Binder variants against immunity protein 49

The binding site on immunity protein 49, from Actinomycetes, poses a problem of mixed chemistry. Its largely helical surface sets acids, amides and histidines among aliphatic and aromatic side chains, so a binder has to cover the nonpolar patches without leaving buried polar groups short of partners.

Target sequence: MTDGSGTGGCECGATPGPLGECVDYYHAILAEEQADPEMYRWHTVVVCAYLLQHPARAYDKYLDGQFRLLQLYLDKGLDALLRVAAHQVARNRHGSRPGYDMAPLAEYAPLPRGGSPGPFRAGFCGLPFRDGSIVPDGYPAYGRRMESIAEATVESWRTLTA

Starting minibinder, 74 residues: MSEVVKVKRVGGKRLVVVNSMADEETIRRKLDEALRKNFPKLSDEERQRIVDRAGYLQRVFKGYKPGEFVMAVN

All structures and binding outcomes here were predicted by computation, and none was measured. Each variant was made from the best design at that point, called the baseline, and compared with it. Substitutions always refer to the binder.

1. The first variant combined two loop substitutions, G11W and K65Q. G11 had grazed target L19 and F129, while K65 had hydrogen-bonded to target H43 and rested against H43 and V47. All told, the variant was predicted to bind about as well, and the baseline stood. W11 lay against target L19 and F129, and Q65 reproduced the lysine's contacts. A neutral amide could apparently stand in for the amine, and the extra aromatic contact brought no evident net benefit.

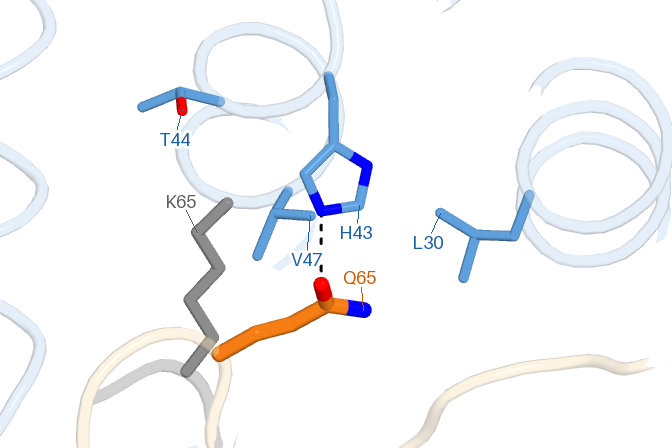
Binder K65Q beside target L30, H43, T44 and V47, with the old side chain in gray, the new one in orange and target residues in blue. In every panel, a dashed line is a polar contact in that particular model; some don't hold up in repeat predictions, and the text doesn't count them.

2. Next came K8M in the first strand and R59K in the second helix. K8 had formed a salt bridge with target D24 and a hydrogen bond to H27, whereas R59 had only brushed target N92 and G95. The variant lost a great deal of predicted affinity and was dropped. It could not be placed reliably on the target. Methionine cannot form a salt bridge, which made K8M a likelier culprit than the conservative R59K, although the two were not separated.

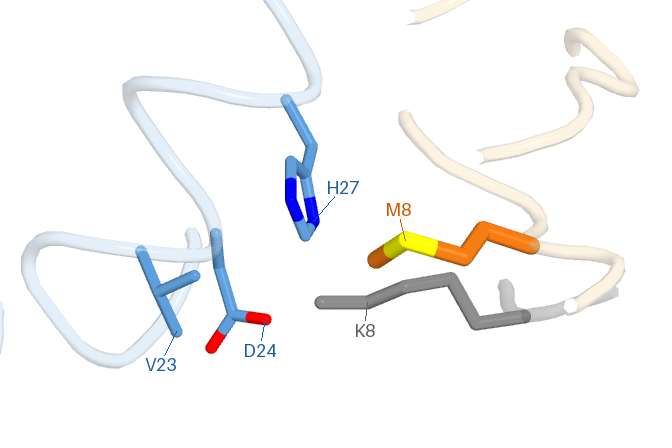
Binder K8M near target V23, D24 and H27, with the variant superimposed on the earlier design's pose.

3. V60I and Y64F altered the second helix and the loop after it. V60 had touched target V89, with a backbone hydrogen bond to N92, and Y64 had lain against target Q88, V89 and Y100. Following these substitutions, the target was expected to be bound about as well as by the baseline, which was retained. I60 still met target V89, and F64 kept the ring's contacts while adding target N92 and G99. The tyrosine hydroxyl seemed dispensable in this setting.

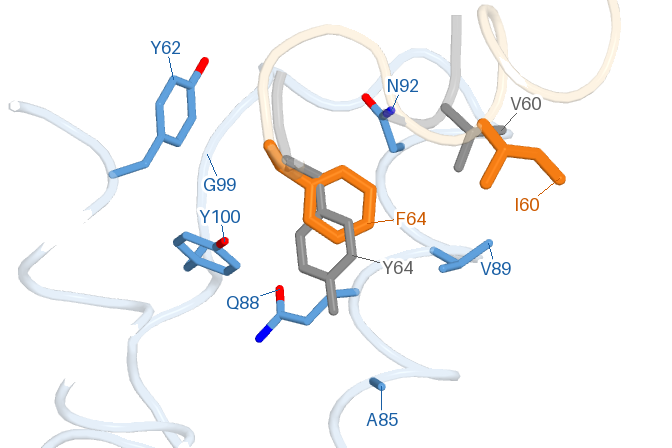
Binder Y64F and V60I among target Y62, A85, Q88, V89, N92, G99 and Y100.

4. V70Y changed a third-strand valine that had nestled against target H27, L30 and A31, its backbone hydrogen-bonded to Q34. All told, the V70Y variant was predicted to bind far more weakly, and it was discarded. No dependable bound arrangement emerged. The simplest reading was steric: where the strand lay close against a target helix, there was probably room for a small branched side chain but not for a phenol ring.

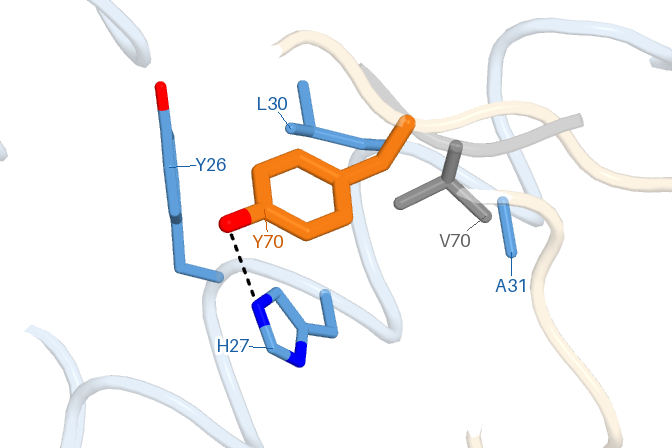
Binder V70Y with target Y26, H27, L30 and A31.

5. M71F changed the next residue along that strand, a methionine with no consistent target contact. The M71F variant gained predicted affinity and became the baseline. F71 settled against target Q34, and elsewhere binder F61 gained packing with target V89, as did binder E68 with target H27. A rigid ring probably offered the glutamine a better-defined surface than a flexible methionine had, and may have helped seat the strand.

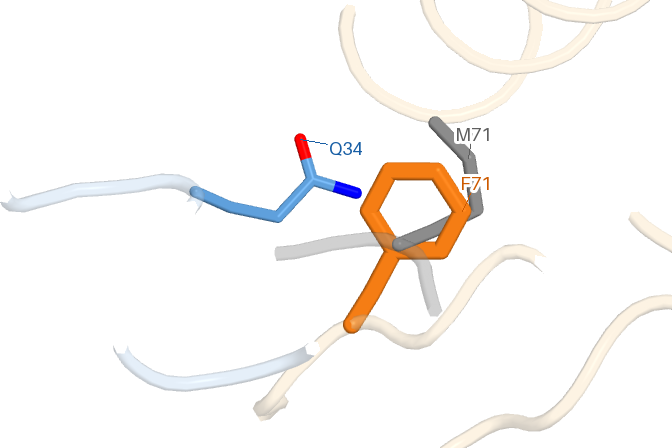
Binder M71F next to target Q34.

6. L15Q and E68P fell in the second and third strands. L15 had covered target H27 and A31, and E68 had both touched and hydrogen-bonded to that histidine. Following this pair, the target was expected to be bound far worse than by the baseline, so neither was kept. Q15 only skimmed target H27, A28 and A31, while P68 lay against target Y26 and L30 without the hydrogen bond. Both substitutions loosened the hold on the histidine, and proline, lacking a backbone NH, may also have disturbed the sheet.

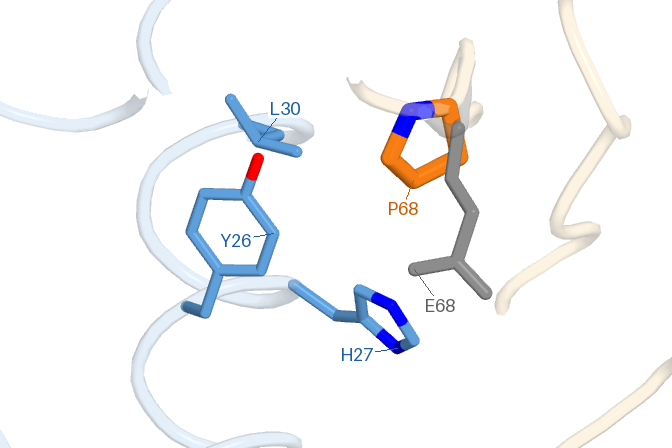
Binder E68P with target Y26, H27 and L30.

7. Y64Q was paired with E68R. Loop residue Y64 had contacted target Q88, V89, N92 and Y100, and E68 had its hydrogen bond to target H27. All told, the variant bound more weakly in the prediction and was set aside. Q64 reached target N92, G99 and Y100, hydrogen-bonding to the G99 backbone, but gave up Q88 and V89. R68 scarcely reached target H27 and L30. Losing the aromatic ring, the bond to the histidine, or both could have explained the decline.

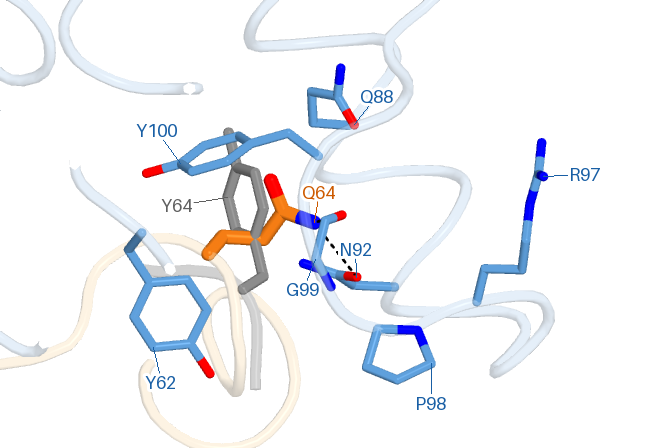
Binder Y64Q among target Y62, Q88, N92, R97, P98, G99 and Y100.

8. F61E and K65L exchanged polar and nonpolar character at nearby positions. F61, in the second helix, had leaned on target V89, while loop residue K65 by now hydrogen-bonded to target T44 and touched V47. The variant gained computed affinity, and both substitutions were carried forward. E61 hydrogen-bonded to target Y40 and H43, and L65 sat against T44 and V47. Binder Y64 also traded target V89 and N92 for L69 and a hydrogen bond to T44. Plausibly the carboxylate suited the polar rings and leucine the methyl-bearing patch beside them, but neither could be credited alone.

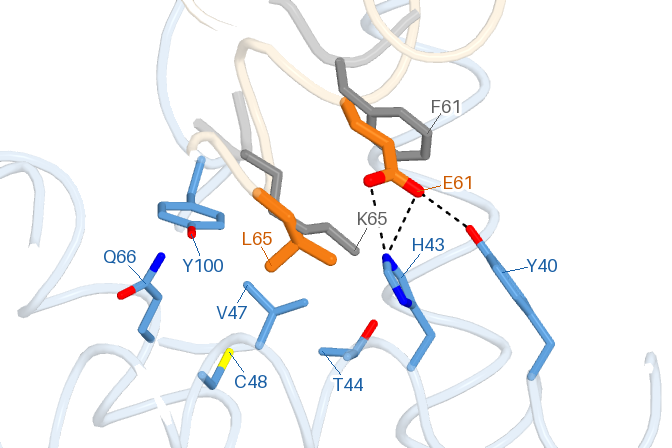
Binder K65L and F61E with target Y40, H43, T44, V47, C48, Q66 and Y100.

9. L15T and N19Y both lay in the second strand, where L15 had rested on target H27 and A31 and N19 had grazed target Y59. Following these substitutions, the target was expected to be bound much as before, and the baseline stayed. T15 made only faint contact with target A31, Y19 found no steady partner, and binder V10 shifted from target L19 and D24 to A28. The leucine thus seemed replaceable, which cast more suspicion on E68P in variant 6, though glutamine need not behave like threonine.

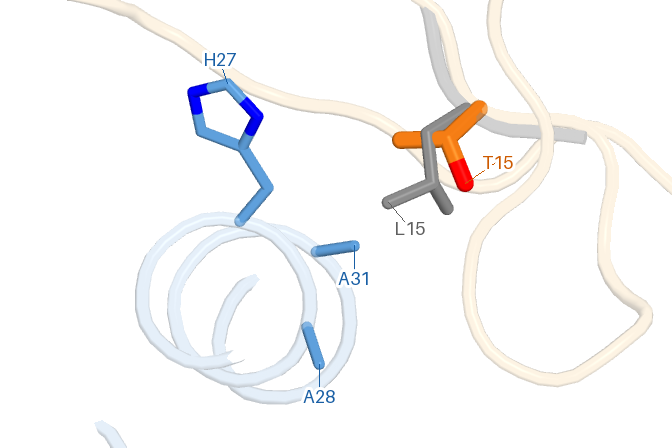
Binder L15T beside target H27, A28 and A31.

10. K8R and V70I were both conservative strand substitutions. K8 had bonded to target D24 and H27, and V70 had fitted against target H27, L30 and A31. All told, the variant was predicted to bind more weakly and was not retained. R8 preserved the salt bridge and hydrogen bond, and I70 met the same residues as valine, although binder E68 lost its packing against target H27. The contacts explained little here; crowding around the histidine by either larger side chain was one possibility.

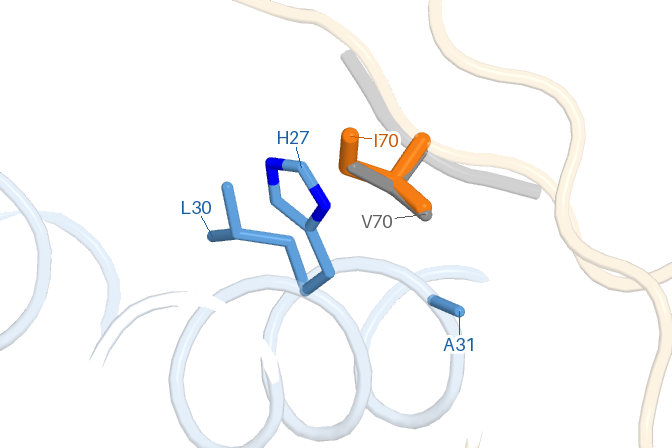
Binder V70I against target H27, L30 and A31.

11. K13N came with P66A. K13, in the second strand, had hydrogen-bonded to the backbone of target G132, and loop residue P66 had lain against target Y59 and Y62. The variant roughly kept its predicted affinity, leaving the baseline in place. N13 had no lasting contact, A66 retained only target Y62, and binder Y64 lost its hydrogen bond to target T44. Neither the lysine's bond nor the proline ring appeared essential.

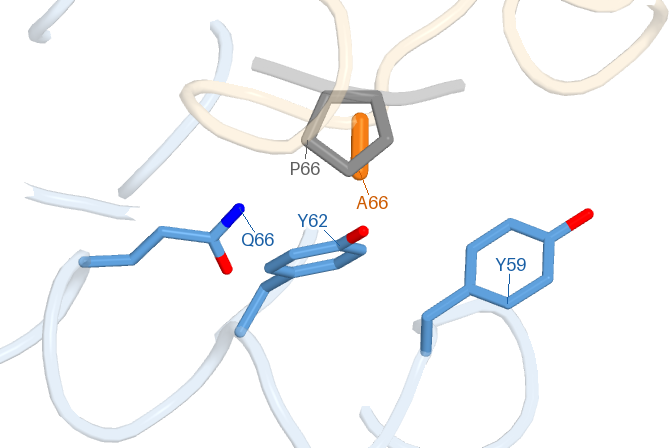
Binder P66A near target Y59, Y62 and Q66.

12. G63P and Y64W changed adjacent loop residues. G63 had shared a backbone hydrogen bond with target G99. Y64 had contacted target L69, A85, Q88 and Y100, hydrogen-bonding to T44 and, through its backbone, to Y100. Following these substitutions, the target was expected to be bound better than by the baseline, and both were adopted. P63 rested against target N92 and G99, while W64 spanned T44, L69, A85, Q88 and Y100. The old hydrogen bonds were gone, so fuller packing by the indole or a stiffer loop may have outweighed them.

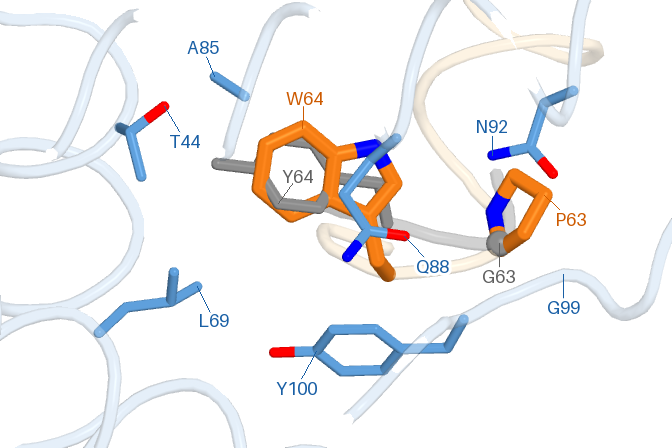
Binder Y64W and G63P among target T44, L69, A85, Q88, N92, G99 and Y100.

13. P63G put glycine back in place of the proline that had touched target N92 and G99. All told, the P63G variant bound about the same in the prediction, and the baseline kept its proline. G63 only brushed target Y62, G99 and Y100, but the backbones of binder K62 and W64 gained hydrogen bonds to target N92 and Q66, respectively. Since the proline could go at no evident cost, the preceding gain most likely came from the tryptophan.

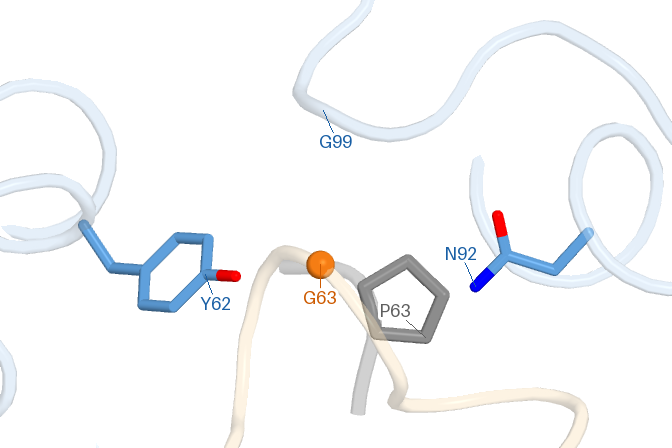
Binder P63G with target Y62, N92 and G99.

14. N19L was combined with the reversion F71M. In the sheet, N19 had made glancing contact with target Y59, and F71 had lain against target Q34. The variant suffered a large loss of predicted affinity and was rejected. L19 had no stable contact, M71 hardly reached target Q34, and binder E61 and E68 lost their packing against target H43 and H27, respectively. Together with variant 5, this suggested that the phenyl ring supported the wider interface, though N19L may have added to the loss.

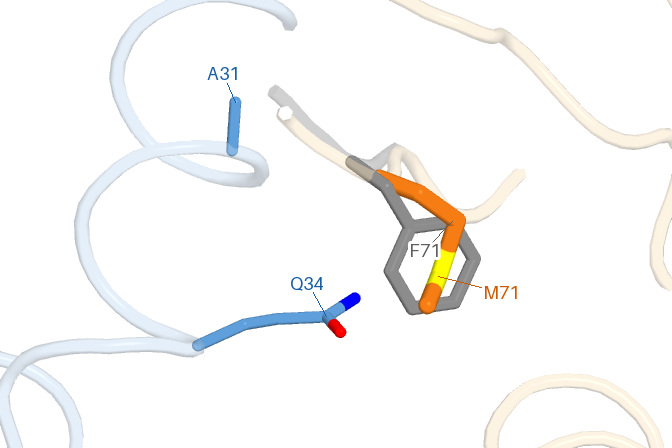
Binder F71M beside target A31 and Q34.

15. W64F and L65Q altered the loop where W64 had covered target T44, L69, A85, Q88 and Y100, and L65 had met T44 and V47. Following this pair, the target was expected to be bound far worse than by the baseline, which stood. F64 reached the same residues with a smaller ring. Q65 left the leucine's patch to hydrogen-bond to target Y40 and H43, and binder E61 lost its hold on that histidine. Phenylalanine and glutamine had earlier been tolerated in place of tyrosine and lysine, so the loss probably reflected what tryptophan and leucine had added, perhaps compounded by competition between Q65 and E61.

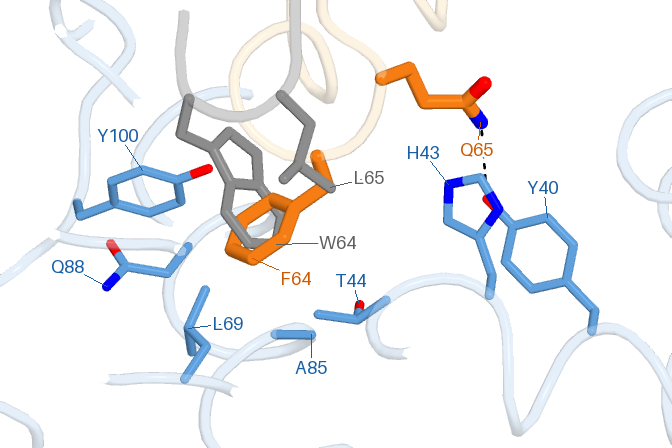
Binder W64F and L65Q with target Y40, H43, T44, L69, A85, Q88 and Y100, with the old binder superimposed on the new pose.

16. A72R lengthened a third-strand alanine that by now only grazed target A31. All told, the A72R variant was predicted to bind essentially no differently, and it was not carried forward. R72 lay against target E32 and formed a salt bridge with it, as did binder K13. These ion pairs may have only just repaid the cost of shedding water and ordering long side chains.

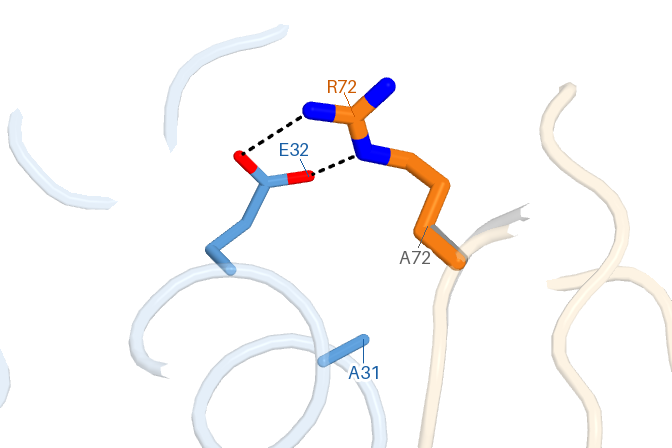
Binder A72R near target A31 and E32.

17. K13Y and V17H put rings on the second strand, where K13 now only skimmed target G132 and V17 had rested against target H27. The variant lost predicted affinity, and the baseline was retained. Y13 touched and hydrogen-bonded to target E32, H17 still met target H27, and binder L15 lost contact with target A31. A larger, polar imidazole may have fitted the valine's place poorly, but its effect could not be separated from the tyrosine's.

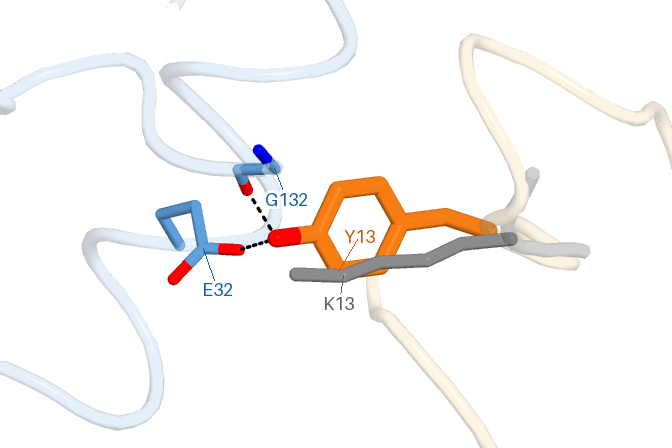
Binder K13Y with target E32 and G132.

The best design overall was variant 12, which carried F61E, G63P, Y64W, K65L and M71F and was predicted to bind far better than the start.

Final sequence: MSEVVKVKRVGGKRLVVVNSMADEETIRRKLDEALRKNFPKLSDEERQRIVDRAGYLQRVEKPWLPGEFVFAVN

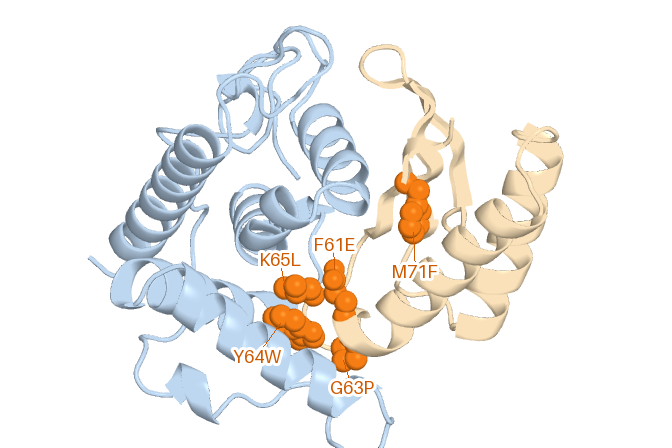
The whole final complex, with the target in pale blue, the binder in pale orange and side chains that differ from the start as orange spheres.

The predictions favored a binder that held this target in two regions. In one, the binder's sheet lay along a target helix, with K8 pairing with target D24, K8 and E68 hydrogen-bonding to target H27, compact valines at 17 and 70 against that histidine, and F71 against target Q34. In the other, a large aromatic residue, W64, filled the space among target T44, L69, A85, Q88 and Y100. Beside it, an aliphatic L65 on target T44 and V47 and an acidic E61 at target H43 were favored as a pair.

The clearest thing to avoid was a bulky ring at binder position 70. Variants that replaced K8, V17, E68 or F71, or W64 and L65 together, also had weaker predicted binding, although each of those results came from paired substitutions. Binder positions 63, 66 and 72 were more forgiving, and extra contacts with target L19, F129 or E32 brought no predicted gain. On the whole, the predictions favored keeping the polar partners of target D24 and H27 and adding nonpolar bulk at selected positions within the site.